The target is a DUF2116 family Zn-ribbon domain-containing protein from Hymenobacteraceae, possibly a single domain of it.

Target sequence: METKGKHCGHCGEPLAGRADKKFCSDQCRARSGNQRKLQDRGERAMRDINLVLRRNRQILQRFSPEGKTTLRREALSLAGFDFRYLTHLYRTQKGNTYHFCYDYGYLLLPEEKVLIVNHQAYMER

Starting minibinder: DDNPAFGVVIFKKVGGKKKPIKARAYTFKQVDEALAEGEKYQNKDYAYQFVPDDEYEEYKKQI

Here is the predicted structure of the unmutated complex.
Amino acid sequence: METKGKHCGHCGEPLAGRADKKFCSDQCRARSGNQRKLQDRGERAMRDINLVLRRNRQILQRFSPEGKTTLRREALSLAGFDFRYLTHLYRTQKGNTYHFCYDYGYLLLPEEKVLIVNHQAYMER
Amino acid sequence: DDNPAFGVVIFKKVGGKKKPIKARAYTFKQVDEALAEGEKYQNKDYAYQFVPDDEYEEYKKQI
């Protein structure tokens, strides 16, 4: 990549002057800083959510390595499962809704129980 | 409710791999029946897995 002239780090306009100049104005410098802060918050949130999703999957797998058990919903909560986070809902034509963290999920049952399922096809697609 | 809620797939373990040999759908009223069926196959030669109500159809095609 050849750069014959420098460009403002925010708006992209050509820069003139000192070799260490990075922005064409104080306004562009401030705007770039604000945009970076927003980007950093977004990246951190994604990482945090991904960690929760991974932990949720590990909890489901620990209680049912191959998706073959039922347990009370409270048992998942006590193990640290966070019901606010999942990768997707899978709604079938029969009207059942499965809650998935990647390839492990659950179906809500009566009496505050859950049926752990494994969606093996998810991993092979 | 009489609509299927989930499926159970029974696998036979062969050389470190699993091959489906049986697949059935169950209703919410049949959870205990499904657990009992699967537990008959909880040993070194077999495994079982609960799957979504439509996914057992895909396994059934492999039998």
């Amino acid at each position: 990549m050849e750069t014959k002239g420098k460009h403002c780090g925010h708006c992209g306009e050509p820069l003139a002057g000192r070799a260490d100049k990075k922005f064409c104005s104080d306004q562009c410098r401030a705007r770039s800083g604000n945009q970076r802060k927003l980007q950093d918050r977004g990246e951190r949130a994604m990482r945090d959510i991904n960690l929760v999703l991974r932990r949720n999957r590990q909890i489901l797998q620990r209680f049912s390595p191959e998706g073959k058990t039922t347990l009370r919903r409270e048992a998942l909560s006590l193990a640290g499962f966070d019901f606010r986070y999942l990768t997707h809902l899978y709604r079938t034509q029969k009207g059942n809704t499965y809650h998935f963290c990647y390839d492990y999920g659950y179906l809500l049952l009566p009496e505050e129980k859950v049926l752990i399922v494994n969606h093996q096809a998810y991993m092979e697609r | 409710d009489d609509n299927p809620a989930f499926g159970v797939v029974i696998f036979k373990k062969v050389g470190g791999k699993k091959k489906p040999i049986k697949a059935r759908a169950y209703t919410f009223k049949q959870v205990d029946e499904a657990l009992a069926e699967g537990e008959k196959y909880q040993n070194k030669d077999y495994a079982y897995q609960f799957v979504p109500d439509d996914e057992y159809e895909e396994y059934k095609k492999q039998i």

All structures and outcomes here are computed predictions, and none has been checked by experiment.

Q: What does Tyr48Trp/Phe50Leu do to the starting binder?

A: It is predicted to be harmless, with no gain, so the starting design stays. Both positions lie in the binder's third strand. Phe50 rests against target Thr69, Leu115 and Val117 and pairs its backbone with Asn118, whereas Leu50 keeps only Leu115. Trp48 adds contact and a backbone hydrogen bond with target Lys68, which may offset that loss.

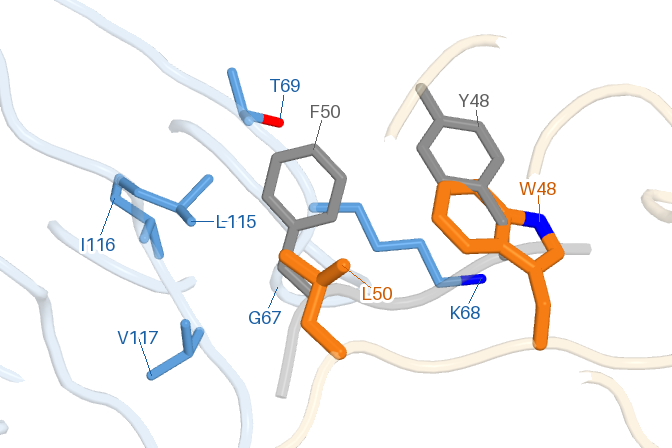
Phe50Leu and Tyr48Trp near target Lys68, Thr69, Leu115 and Val117, with old side chains gray, new ones orange and target residues blue. In every panel, a dashed line is a polar contact in that particular model; the text follows the consensus of the predictions, so the two can differ.

Q: How does the starting binder respond to Lys18Pro/Phe50Tyr/Glu55Arg?

A: The modelled interface holds level, and the mutations are not kept. Tyr50 preserves the aromatic ring and the contacts of Phe50. In the second helix, Arg55 hydrogen-bonds to target His119 as Glu55 does, and trades a bond to the Ala121 backbone for one to Tyr90, so either charge seems acceptable. Position 18, in the second strand, has no lasting target contact.

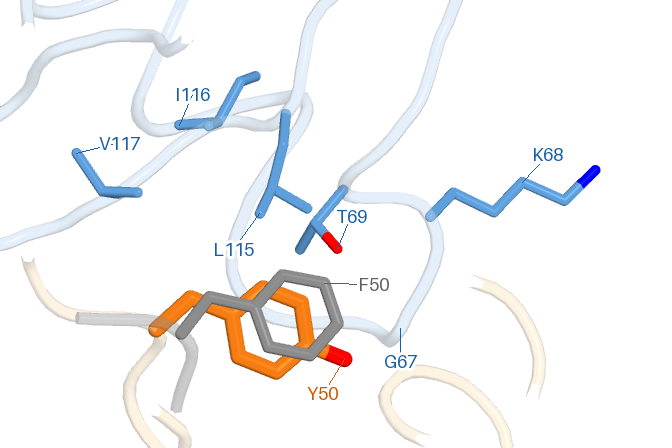
Phe50Tyr beside target Thr69, Leu115 and Val117.

Q: What follows from Phe28Met/Phe50Ala/Glu55Ser?

A: This is predicted to boost binding, and it becomes the best design so far. In a binder loop, Met28 lies against target Leu109 and Pro110, where Phe28 meets Leu107 and Leu109. Ala50 gives up Thr69 but retains Leu115, Val117 and the backbone bond to Asn118, suggesting that the ring is dispensable. Ser55 only grazes target His119, while binder Tyr48 gains a bond to the Gly67 backbone. No single mutation can be credited.

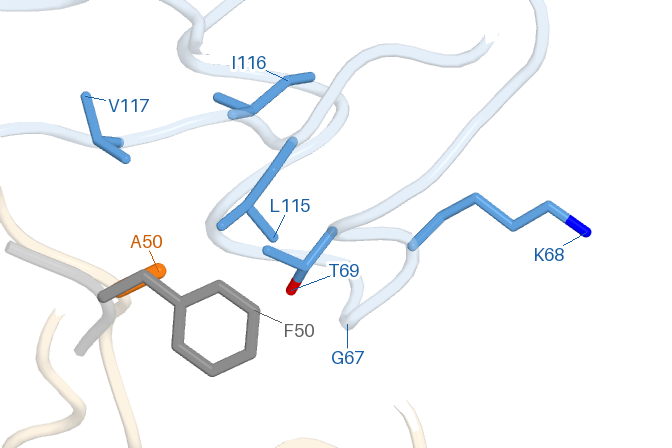
Phe50Ala beside target Thr69, Leu115 and Val117.

Q: With those mutations in place, what is the effect of Ala5Ser/Gln42Met?

A: The pair is predicted to be tolerated but no better, and is set aside. Position 5, in the first strand, bonds to target Tyr98 through its backbone, which serine can do as well as alanine. In a loop, Met42 replaces the hydrogen bond from Gln42 to the target's Pro65 backbone with a nonpolar contact at Gly67.

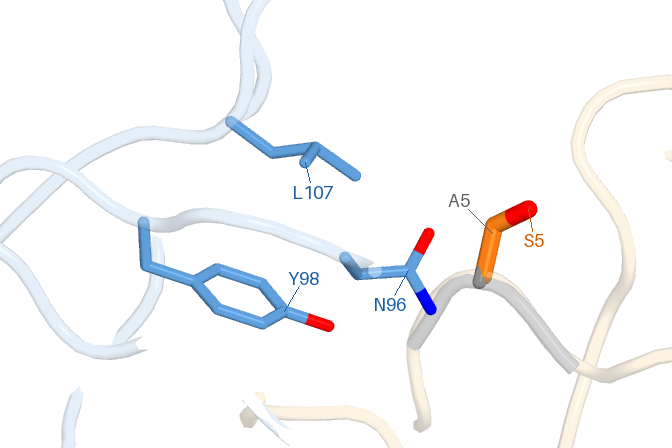
Ala5Ser near target Asn96, Tyr98 and Leu107.

Q: What does Pro4Gln do on its own?

A: It is predicted to be harmless, leaving the best design so far unchanged. Near the binder's N-terminus, either residue leans on target Lys94 and makes a backbone hydrogen bond to Asn96, so this loop does not appear to need proline's rigidity. Binder Tyr48 loses its bond to target Gly67 without evident cost.

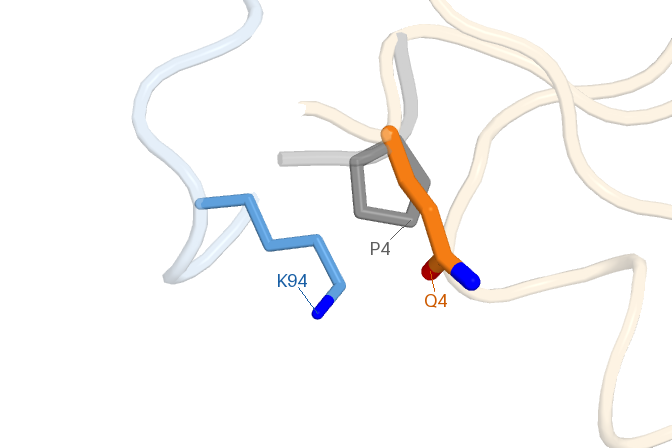
Pro4Gln next to target Lys94.

Q: How does the design fare with Pro52Asp/Ser55Glu?

A: The modelled interface deteriorates, and the pair is dropped. Pro52, just before the binder's second helix, nestles against target Tyr90, Tyr98 and His119. The variant docks differently, with Asp52 meeting Thr70 and Leu71 and forming a salt bridge with Lys113, and Glu55 brushing Thr69 and Thr70. Since Glu55 fits the original arrangement in the starting design, a charge facing the aromatic patch from position 52 is the likelier cause.

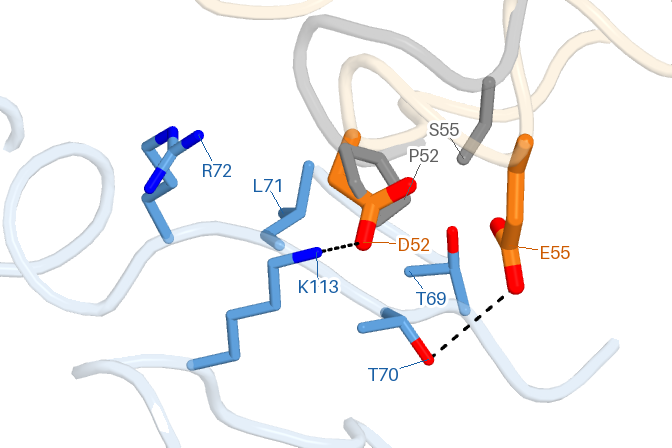
Pro52Asp and Ser55Glu near target Thr69, Thr70, Leu71 and Lys113, with the old binder laid onto the new pose.

Q: What comes of Ala50Leu/Glu58Asp/Tyr59Arg?

A: It is predicted to be severely damaging and is discarded. The binder can no longer be placed reliably, so there are no new contacts to interpret. Beforehand, Ala50 pairs with target Asn118, while Glu58 and Tyr59 in the second helix only skim Ala121 and Gln120. Leu50 is tolerated in the first trial, so the helix mutations or the combination may be responsible.

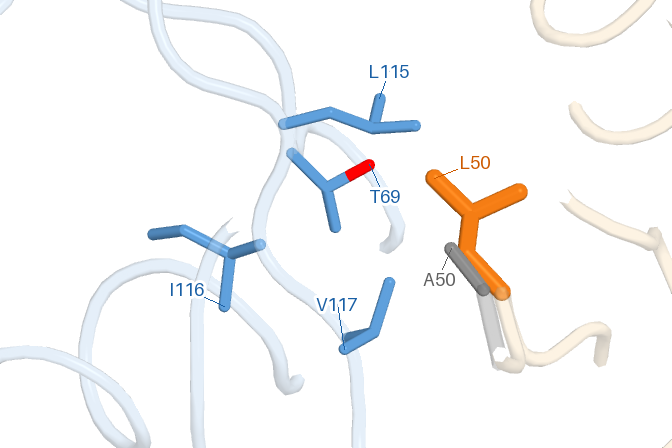
Ala50Leu near target Thr69, Leu115, Ile116 and Val117.

Q: What happens with Val31Trp/Val51Met/Glu58Tyr?

A: The modelled interface deteriorates sharply, leaving no dependable docking, and the variant is dropped. The original residues are all marginal contacts: Val31 in the first helix with target Thr70 and Leu109, Val51 in the third strand with Val117 and Asn118, and Glu58 with Ala121. Larger side chains could crowd the interface or the binder's own fold, but the contacts cannot say which.

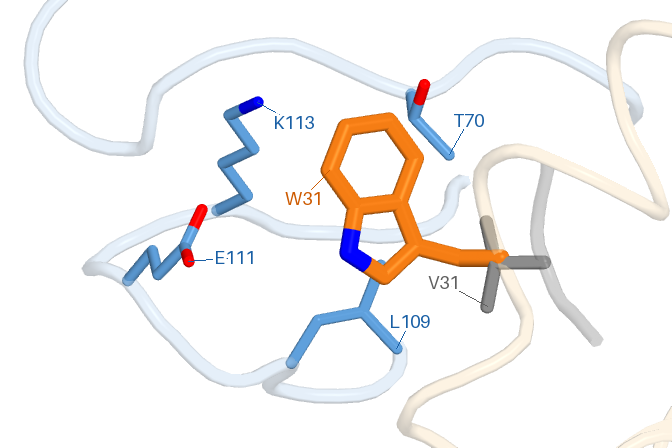
Val31Trp near target Thr70, Leu109, Glu111 and Lys113.

Q: What is the outcome of Ala5Leu/Leu35Phe/Pro52Ala?

A: It is predicted to diminish binding greatly and is not kept. No trustworthy arrangement of the complex emerges. The mutations alter three contact points together: Ala5 at target Tyr98, Leu35 in the first helix at Thr69 and Thr70, and Pro52 at the aromatic patch. Added bulk at the first two or the loss of the proline ring could each contribute.

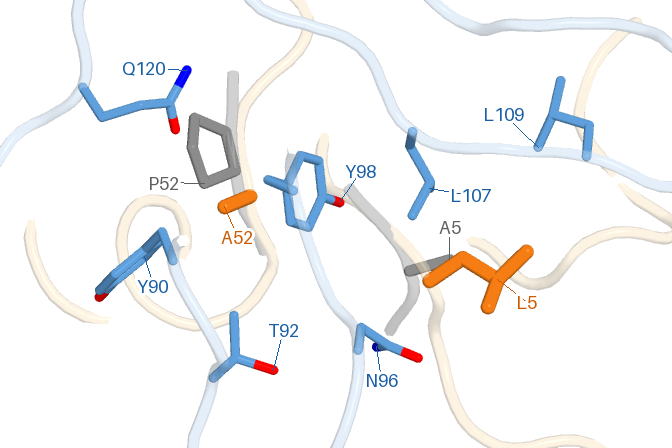
Pro52Ala and Ala5Leu near target Tyr90, Asn96, Tyr98 and Leu107.

Q: How does Phe6Pro/Val31Ala/Glu39Val turn out?

A: This set is predicted to be very harmful and is discarded, its position on the target being uncertain. Phe6 supplies a hydrophobic contact with target Leu115, whereas Val31 and Glu39 in the first helix make only glancing contacts. Proline would remove that aromatic ring and a backbone NH from the first strand, a plausible cause that this trial does not isolate.

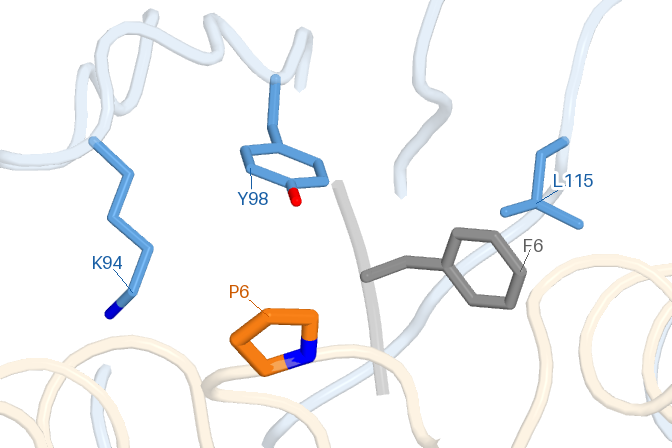
Phe6Pro near target Lys94, Tyr98 and Leu115, with the variant laid onto the earlier design's pose.

Q: What does Pro4Gln/Arg24Lys do?

A: The modelled interface improves greatly, making this the best design so far. Gln4 keeps the backbone bond to target Asn96 and now hydrogen-bonds to Lys94. Binder Val31 settles against Leu109, while Gln42 and Tyr48 lose bonds to the target backbone. Pro4Gln alone is neutral, so Arg24Lys appears to matter, by itself or in combination. Yet position 24, in the second strand, has no persistent target contact, so the contacts do not explain the size of the gain.

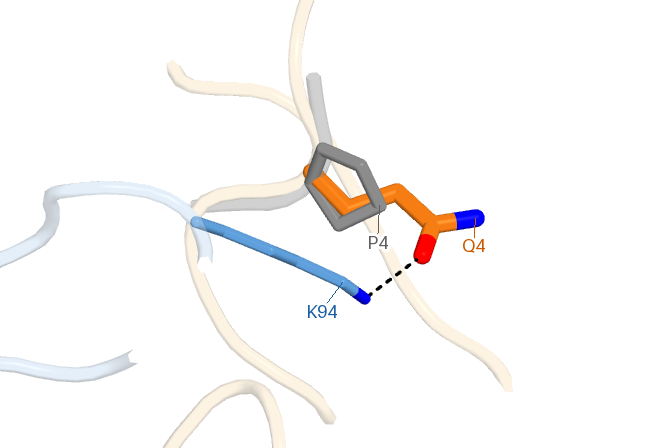
Pro4Gln beside target Lys94.

Q: Building on that design, what does Leu35Val/Pro52Phe bring?

A: It is predicted to be highly damaging and is dropped. Phe52 spreads across target Tyr90, Tyr98, Phe100 and His119 and bonds to the Asn118 backbone. However, neighboring binder Asp53 loses its bond to Thr92 and its contact with Lys94, and Gln49 loses its bond to Ser64. The shorter Val35 scarcely reaches target Thr69 and Thr70. These losses seem to outweigh the extra aromatic contact.

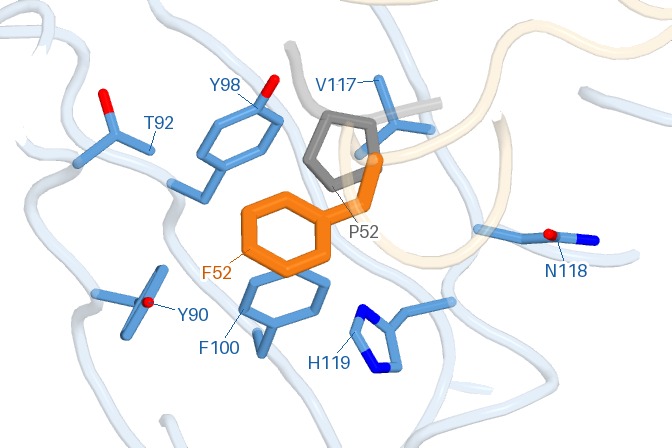
Pro52Phe among target Tyr90, Tyr98, Phe100 and His119.

Q: What is the effect of Gln4Glu/Tyr48Phe?

A: The pair is predicted to diminish binding substantially and is not carried forward. Glu4 forms a salt bridge with target Lys94, but exposed charge pairs often contribute little. Tyr48 now rests on target Pro65 and hydrogen-bonds to Thr69; Phe48, lacking the hydroxyl, loses both and shifts to Gly67. Binder Gln49 also loses its bond to Ser64. A loosened hold on this target loop may be the cause, though neither mutation is tested alone.

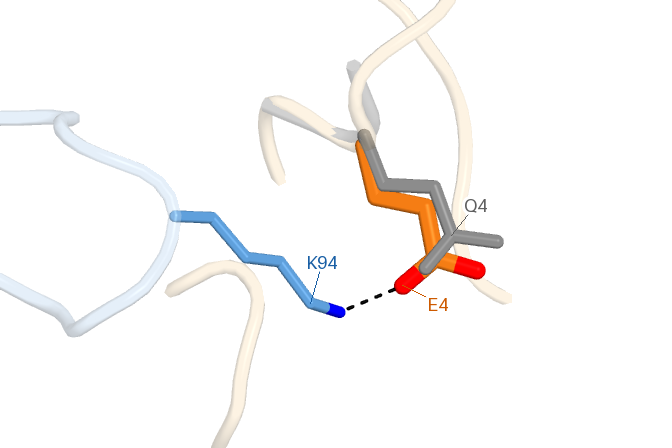
Gln4Glu next to target Lys94.

Q: How does the design respond to Tyr56Ile?

A: The mutation is predicted to be advantageous and joins the best design so far. Neither residue at this position in the second helix makes lasting contact with the target, so the contacts offer no explanation. Isoleucine might help seat the helix that carries Asp53 and Asp54, but that is conjecture.

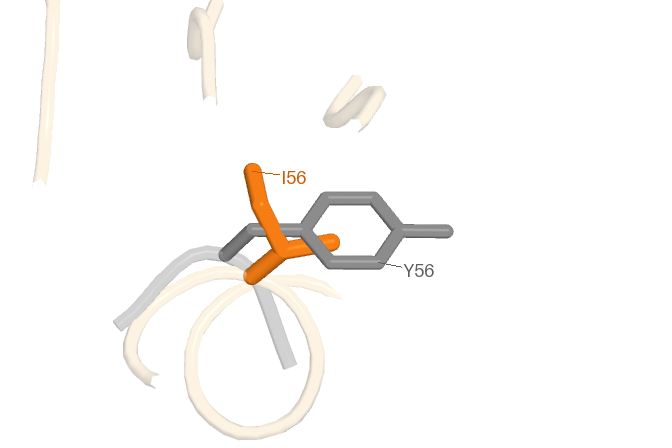
Tyr56Ile, with no target residue close enough to be drawn.

Q: What follows from adding Leu35Ala/Gln49Tyr?

A: The modelled interface deteriorates markedly, and both mutations are dropped. Leu35 spans target Thr69, Thr70 and Leu115, which alanine appears too short to reach. In the third strand, Gln49 bonds to target Ser64 and lies along Asn118, whereas Tyr49 only brushes them and Tyr104. Binder Tyr48 also slips from Pro65 and Thr69 to Gly67, so both nonpolar and polar contacts suffer.

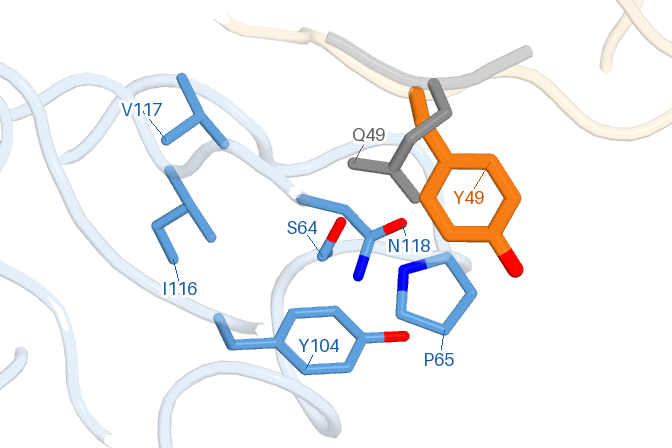
Gln49Tyr near target Ser64, Tyr104 and Asn118.

Q: What does Tyr48Trp/Ala50Ile/Asp53Glu do?

A: It is predicted to be very harmful and is discarded. Trp48 loses the tyrosine's hold on target Pro65 and Thr69, a hold absent from the starting design, where tryptophan is tolerated. Ile50 touches Val117 but loses the backbone pairing with Asn118. The longer Glu53 still bonds to Thr92 and Asn96 but no longer to Tyr98, and binder Leu35 lifts off the target. The blame cannot be assigned to one mutation.

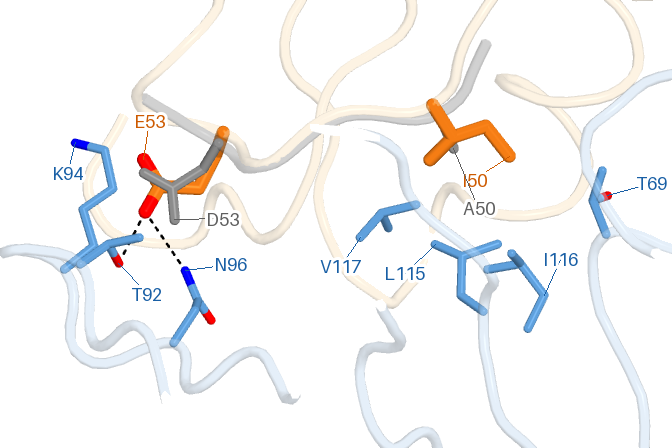
Asp53Glu and Ala50Ile near target Thr92, Lys94, Asn96 and Val117.

The best design overall carries Pro4Gln/Arg24Lys/Phe28Met/Phe50Ala/Glu55Ser/Tyr56Ile, and its confidently modelled interface is predicted to be far better than the starting one.

Final sequence: DDNQAFGVVIFKKVGGKKKPIKAKAYTMKQVDEALAEGEKYQNKDYAYQAVPDDSIEEYKKQI

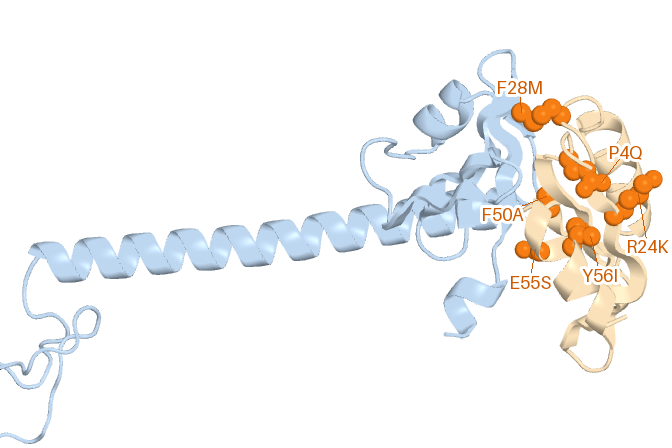
The whole final complex, with the target pale blue, the binder pale orange and side chains that differ from the start as orange spheres.

The predictions favor a binder that combines backbone hydrogen bonds with well-fitted polar side chains. The backbones of binder positions 4, 5 and 50 meet target Asn96, Tyr98 and Asn118, and these positions allow some side-chain variety. Short, acidic Asp53 bonds to target Thr92, Asn96 and Tyr98, with Asp54 bonding to Tyr90 and Gln4 to Lys94. Tyr48 and Gln49 supply a hydroxyl and an amide for target Thr69 and Ser64.

They also favor hydrophobic residues at binder Phe6, Met28, Val31 and Leu35, covering target Leu107, Leu109, Leu115, Thr69 and Thr70, and a compact Pro52 against Tyr98, Val117 and His119. Lys24 and Ile56 are worth keeping despite lying off the interface.

The predictions argue against replacing Leu35, Val31 or Pro52, putting proline in the first strand, or disturbing the hydrogen bonds of Tyr48, Gln49 and Asp53, although these warnings all come from combined mutations. An added salt bridge or a broader aromatic contact is not expected to help if established contacts are lost with it.